# A minibinder against a PDZ domain of human Disks large homolog 1

## The starting design

The target is a PDZ domain of human Disks large homolog 1. Such domains typically recognize a partner's C-terminal tail in a groove between a strand and a helix.

Target sequence: EIKLIKGPKGLGFSIAGGVGNQHIPGDNSIYVTKIIEGGAAHKDGKLQIGDKLLAVNNVCLEEVTHEEAVTALKNTSDFVYLKVAKP

Starting binder, 94 residues: PKFYFQFNFGLSDEELKEIQKEMEDVYDDLEKKYGKKKMSQKEIDKEAKEYYKKNPEKTKSLKKYLDESMVLAVLAVLLQIALAGKHHAPVHFV

Structure prediction before any mutation:
């Protein structure tokens, strides 16, 4: 589990996936696609490309649409708690 | 479109269209050069940095709205997409 504090440009990673927009065929999970150098996630050092996002601040991100995942990540305050699974 | 990107900070519709056009041009370059190769993530990051350095005119619009780290991340993701083949996949930078 990973605790982040939002930087000036957010959390510093990108996501793909979700129901209707599968990143990996047959898998609706939300995946981390890039860690932005110098961003919050990069400075923390635990999040990796290819990680699955299971939850953000106890909001489940399993079997949600891409847009639902984006909304959940945007609705966070400065303190963000991520549950992740390694592929 | 073969892809589209969204960003967590506000860009107008016109700004998004401008950078989308630039990103599609870059995608075409990357697909032609790398389109059937297998590359590790380290190789992808290296080639994205090389492209950025060698082709400053190809990221002119991106640089207006994004800092260097974000532009490099966009290029790396574009290369990831080019290697995986064409598809309409949303990518969101949070």
């Amino acid at each position: 589990e990973i605790k982040l504090i939002k930087g000036p440009k957010g959390l510093g990673f990108s996501i793909a996936g979700g129901v209707g927009n599968q990143h990996i065929p047959g898998d609706n999970s939300i995946y981390v696609t890039k860690i932005i150098e110098g961003g919050a996630a990069h400075k923390d050092g635990k999040l990796q490309i290819g990680d699955k996002l299971l939850a953000v601040n106890n909001v489940c991100l399993e079997e949600v649409t891409h847009e639902e995942a984006v909304t959940a990540l945007k609705n966070t305050s400065d303190f963000v708690y991520l549950k992740v699974a390694k592929p | 479109p073969k892809f589209y990107f969204q960003f967590n900070f506000g860009l107008s519709d016109e700004e998004l269209k401008e950078i989308q056009k630039e990103m599609e041009d870059v995608y075409d370059d990357l697909e032609k050069k790398y389109g059937k190769k297998k590359m590790s993530q380290k190789e992808i990051d290296k080639e994205a940095k090389e492209y950025y350095k060698k082709n400053p005119e190809k990221t002119k619009s991106l640089k207006k709205y994004l800092d260097e780290s974000m532009v490099l991340a966009v290029l790396a993701v574009l290369l990831q997409i080019a290697l995986a083949g064409k598809h309409h996949a949303p990518v969101h930078f949070v």

Nothing here is measured in a laboratory: every structure and outcome is a computational prediction.

The binder lays its terminal strand in the groove. Its His92 pairs backbone to backbone with target Ile15, and its last residue, Val94, does likewise with target Leu11 and Phe13. Beside the groove, the binder's fourth helix covers target Lys34 and Ile36, while Asp45 of its second helix forms a salt bridge with that lysine. Each trial alters the incumbent, the best design so far, and is judged against it.

## Trial 1: K49N

Binder Lys49, in the second helix, only grazes target Glu37. K49N leaves predicted binding where it was, and the incumbent stays. Asn49 finds no lasting contact, and the lysine probably contributes little despite the opposite charge nearby.

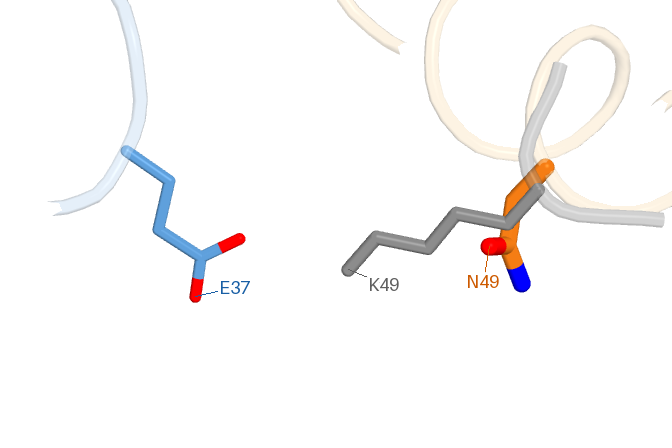
K49N near target Glu37, with the old side chain gray, the new one orange and target residues blue. These views use one predicted model apiece and draw its polar contacts as dashes; only those that persist from model to model count as bonds in the text.

## Trial 2: A76K/H92Y

Binder Ala76, in the fourth helix, rests on target Lys34, while binder His92 pairs with target Ile15 and leans on Val70. The variant is predicted to perform far worse than the incumbent and is dropped. No reliable pose emerges. A lysine facing Lys34 could cause crowding and repulsion, but this trial cannot separate the substitutions.

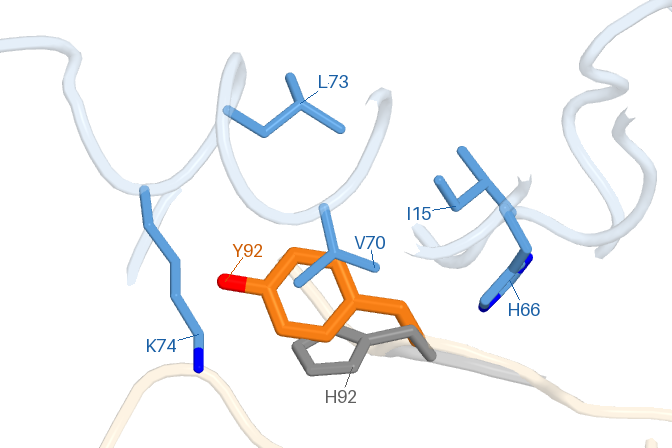
H92Y among target Ile15, His66, Val70, Leu73 and Lys74.

## Trial 3: D45E/V77F

Both binder residues meet target Lys34, Asp45 by its salt bridge and Val77 by packing from the fourth helix. In the prediction, D45E/V77F looks like a large step backward and is discarded. Its placement is uncertain. Both side chains grow, so either might overfill the space around the lysine.

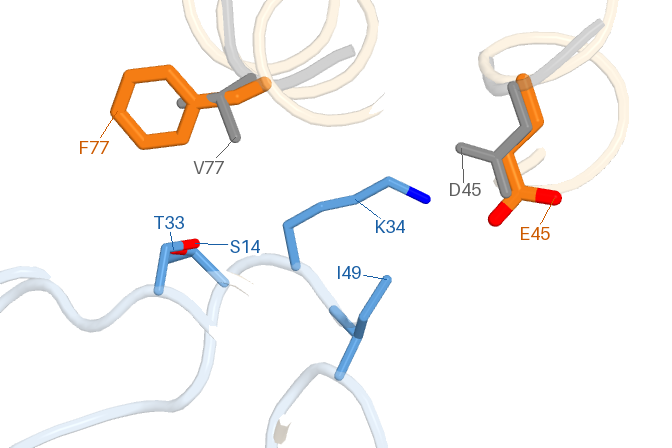
D45E/V77F laid onto the earlier design's pose, with target Ser14, Thr33, Lys34 and Ile49.

## Trial 4: D45Q

Binder Asp45, the partner of target Lys34, now changes alone to a neutral amide. Computed binding strength shrinks sharply, so aspartate stays. The variant cannot be placed with confidence. Loss of the charge pair is a likely cause, although glutamine's extra length may also matter.

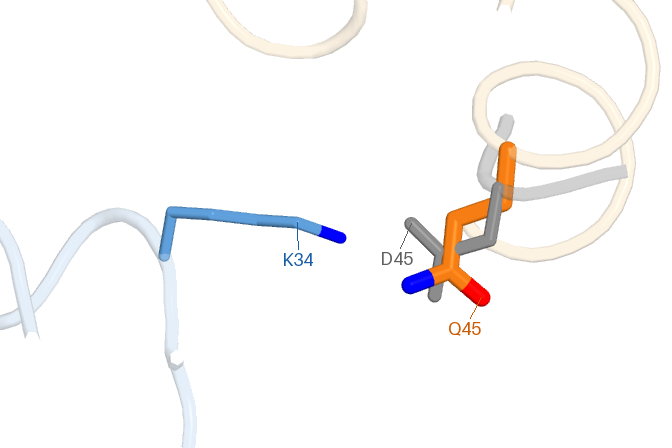
D45Q beside target Lys34.

## Trial 5: V91S

Binder Val91, in the terminal strand, lightly brushes target Ser14, Ile15, Thr33 and His66. When V91S is introduced, predicted binding declines steeply, and valine is retained. There is no dependable pose, and such light contacts do not explain the loss. Beta-branched valine may hold the strand in shape better than small, polar serine.

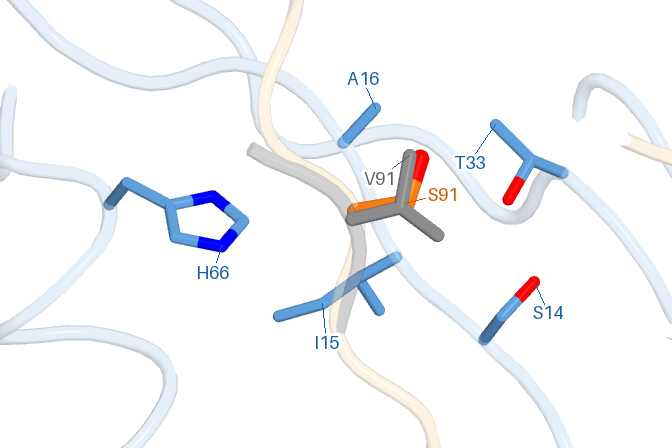
V91S with target Ser14, Ile15, Ala16, Thr33 and His66.

## Trial 6: D45L/F93V

Binder Asp45 pairs with target Lys34, and Phe93 of the terminal strand lies against target Ser14 and Ile36. In this variant, the binder's modelled hold is far weaker, and neither substitution is kept. Its contacts cannot be trusted. Given D45Q, removing the acid could suffice, so the cost of shrinking Phe93 remains unknown.

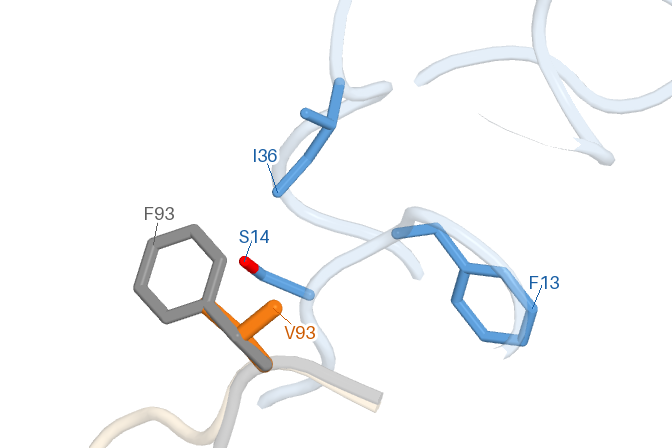
F93V with target Phe13, Ser14 and Ile36.

## Trial 7: S69E

Binder Ser69, in the fourth helix, hydrogen-bonds to the backbone of target Glu37. S69E produces no clear shift in predicted binding and is not adopted. Glu69 packs against Glu37 despite their like charges. The packing may offset the repulsion, or the position may simply matter little.

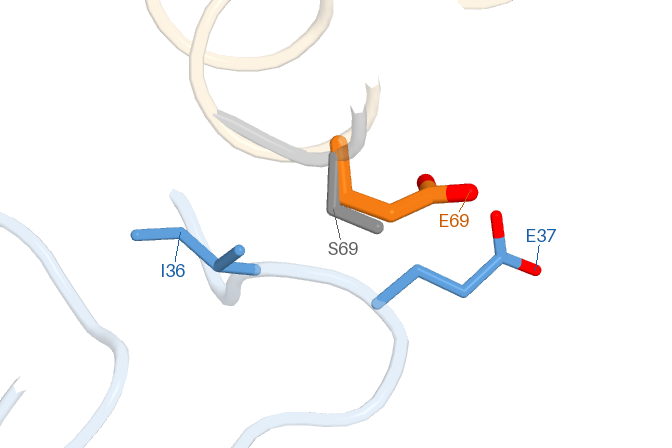
S69E beside target Ile36 and Glu37.

## Trial 8: N8W/A73D

Binder Asn8, in a loop, touches target Lys74, and Ala73 of the fourth helix sits against target Lys34. The variant is computed to perform worse than the incumbent and is set aside. No convincing pose results. Aspartate might complement lysine, but burying its charge could be costly, as could accommodating a bulky tryptophan.

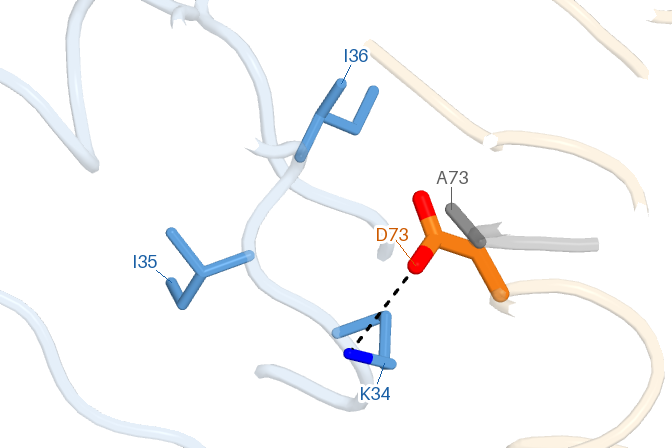
A73D with target Lys34, Ile35 and Ile36.

## Trial 9: P90R

Binder Pro90, in the terminal strand, rests against target Asn21 and His66. P90R looks like an improvement in predicted binding and becomes the incumbent. Arg90 keeps both neighbours and also reaches target Glu67, packing against it and forming a salt bridge. That charge pair probably drives the gain, though replacing proline also frees the backbone.

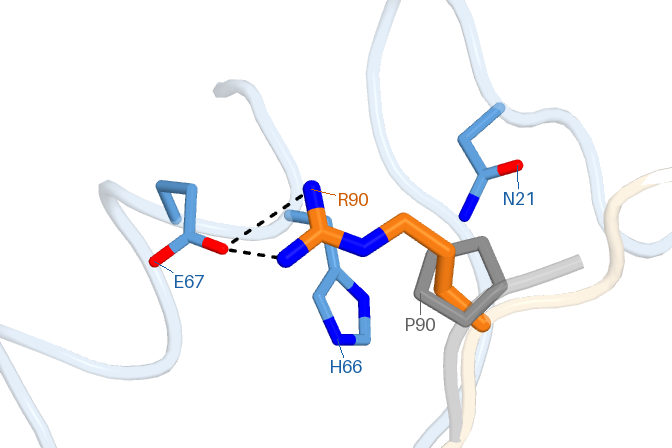
P90R with target Asn21, His66 and Glu67.

## Trial 10: S69A

S69A removes the hydroxyl through which binder Ser69 bonds to the backbone of target Glu37. Expected binding strength persists, and the incumbent stands. Ala69 merely skims target Ile36 and Glu37, and binder Asn8 loses its contact with target Lys74. Together with S69E, this suggests that the serine's hydrogen bond is dispensable.

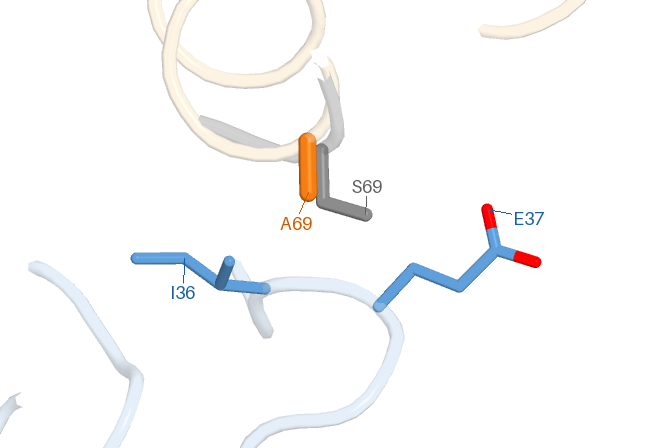
S69A beside target Ile36 and Glu37.

## Trial 11: Q6E/H92F

Binder Gln6, in the first strand, scarcely reaches target His66, while binder His92 contacts target Ile15 and Val70. With Q6E/H92F, predicted binding improves, and both substitutions join Arg90 in the incumbent.

Glu6 forms a salt bridge with target Lys74, which binder Asn8 no longer touches. Phe92 preserves the backbone pairing and packs against target Ile15, Val70, Leu73 and Lys74. A nonpolar ring plausibly suits this largely hydrophobic surface better than histidine, but either substitution could supply the gain.

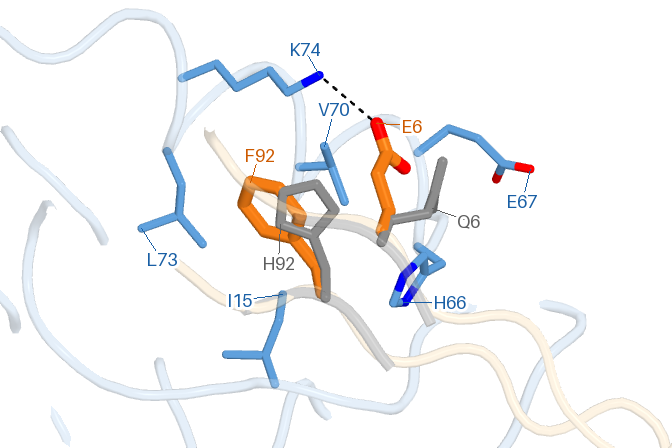
Q6E/H92F with target Ile15, His66, Glu67, Val70, Leu73 and Lys74.

## Trial 12: Q41F/R90F

Binder Gln41, in the second helix, touches target Ile49. Binder Arg90 lies against target His66, bridges to Glu67 and, in this incumbent, bonds through its backbone to Asn21. The variant's modelled hold is weaker, so it is rejected. Phe41 still meets Ile49, and Phe90 still meets Asn21 and His66, but the hydrogen bond and the Glu67 interactions vanish. Their loss is the likelier cause, though Q41F may contribute.

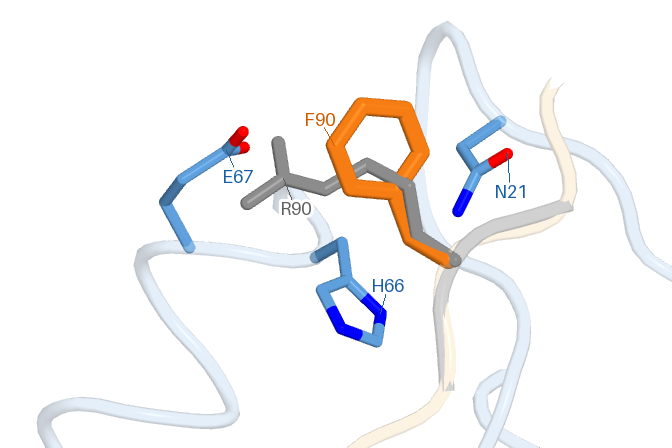
R90F with target Asn21, His66 and Glu67.

## Trial 13: V94A

The incumbent's terminal Val94 makes backbone hydrogen bonds with target Leu11, Gly12 and Phe13, and nestles against Leu11, Phe13 and Leu73. V94A leaves computed binding about where it was, and the incumbent keeps valine. Ala94 gives up only the Leu73 contact, suggesting that backbone anchoring matters more here than valine's extra bulk.

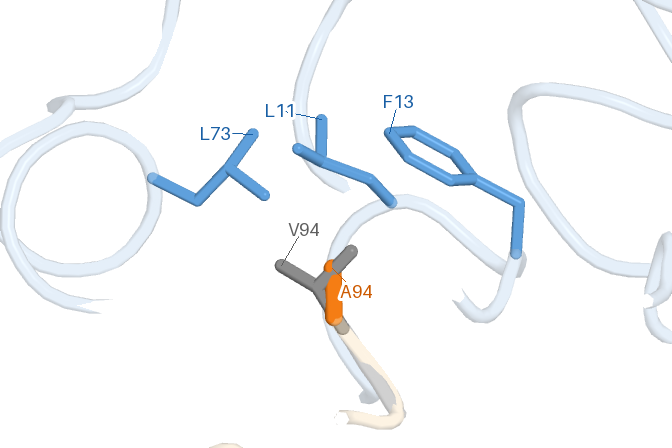
V94A with target Leu11, Phe13 and Leu73.

## Trial 14: D45K

D45K reverses the charge that binder Asp45 presents to target Lys34. The variant is predicted to perform worse than the incumbent and is dropped. Lys45 forms a salt bridge with target Glu37 instead. The new pair apparently cannot replace the old, consistent with the losses in every variant lacking Asp45.

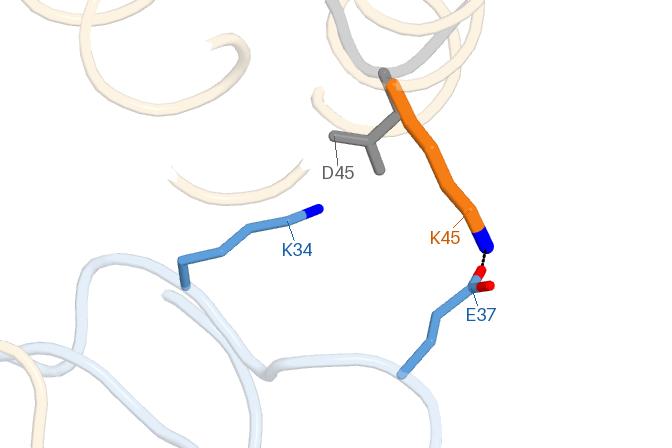
D45K with target Lys34 and Glu37.

## Trial 15: K86N

Binder Lys86, in a loop, hydrogen-bonds to both the backbone and side chain of target His23. K86N looks neutral in the prediction and is not carried forward. Asn86 retains only a glancing contact with His23. The lost bonds may be worth little because water can satisfy the same groups.

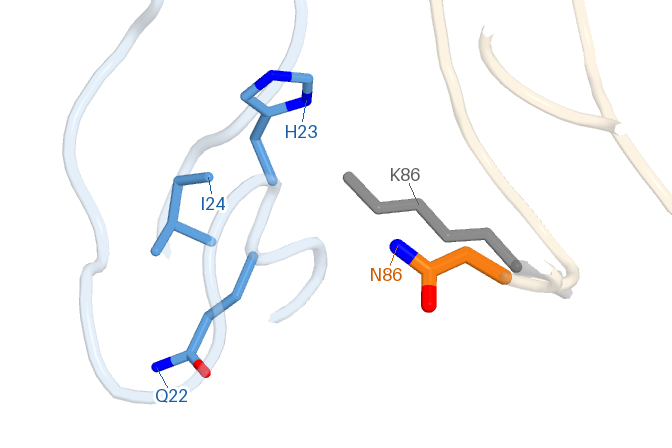
K86N near target Gln22, His23 and Ile24.

## Trial 16: F92Y/V94A

Binder Phe92 lies against target Ile15, Val70, Leu73 and Lys74, and binder Val94 against target Leu11, Phe13 and Leu73. With F92Y/V94A, predicted binding strength grows, and the variant becomes the incumbent.

Tyr92 keeps phenylalanine's contacts, Ala94 again loses Leu73, and both retain their backbone pairing. Binder Asn8 gains a hydrogen bond to the backbone of target Lys9. Because V94A alone is neutral in the same background, the gain points to tyrosine, at least alongside Ala94, although its unchanged contacts do not explain why. Tyrosine's fit here also casts suspicion on A76K in trial 2.

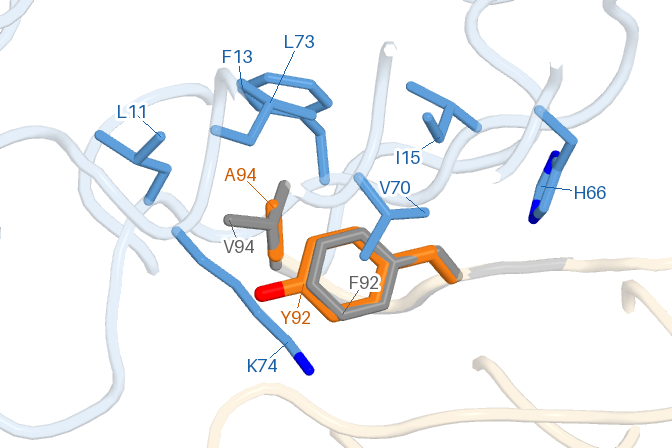
F92Y/V94A with target Leu11, Phe13, Ile15, His66, Val70, Leu73 and Lys74.

## Trial 17: N8G/Y92W

Binder Asn8 bonds to the backbone of target Lys9, and binder Tyr92 sits between target Ile15 and the helix bearing Val70. When N8G/Y92W is introduced, computed binding declines, and the incumbent stays.

Gly8 has no persistent contact, while Trp92 keeps tyrosine's partners. Binder Glu6 loses its bridge to target Lys74, and binder Ala94 loses its bond to target Gly12 and its packing on Phe13. The larger ring may displace the terminus, or glycine may loosen the loop; the trial does not distinguish them.

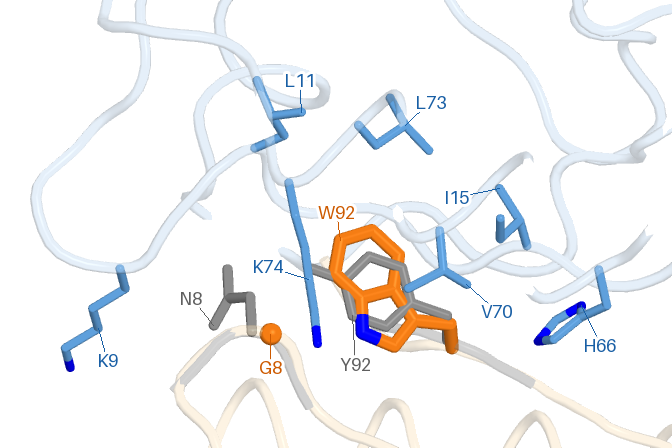
N8G/Y92W with target Lys9, Leu11, Ile15, His66, Val70, Leu73 and Lys74.

## The final design

The best design is that of trial 16. It differs from the start by Q6E/P90R/H92Y/V94A and is predicted to bind far better, with a confidently modelled interface.

Final sequence: PKFYFEFNFGLSDEELKEIQKEMEDVYDDLEKKYGKKKMSQKEIDKEAKEYYKKNPEKTKSLKKYLDESMVLAVLAVLLQIALAGKHHARVYFA

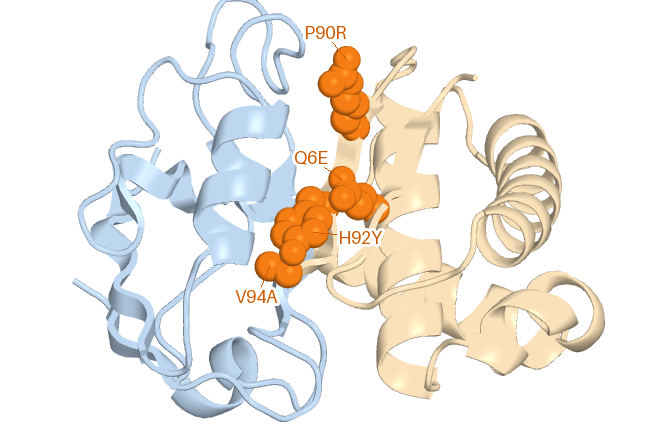
The final complex, with the target pale blue, the binder pale orange and side chains that differ from the start as orange spheres.

## What this target wants from a binder

The predictions favor a terminal strand whose backbone pairs with target Leu11, Gly12, Phe13 and Ile15. Along that strand, they favor arginine at position 90 to reach target Glu67, valine at 91, and an aromatic ring at 92 against target Ile15, Val70, Leu73 and Lys74. Position 94 accepts valine or alanine, and Tyr92 with Ala94 is the best combination tried.

Outside the groove, they favor binder Asp45 opposite target Lys34, with compact nonpolar residues nearby at 73, 76 and 77. Binder Glu6 opposite target Lys74 may also help. Apart from Asp45, these outer preferences rest on paired substitutions. Binder positions 49, 69 and 86 tolerate the changes tried.

The predictions argue most directly against replacing Asp45 or putting serine at 91. Less conclusively, they discourage added bulk or charge on the helix face covering target Lys34, giving up Arg90, and combining tryptophan at 92 with glycine at 8.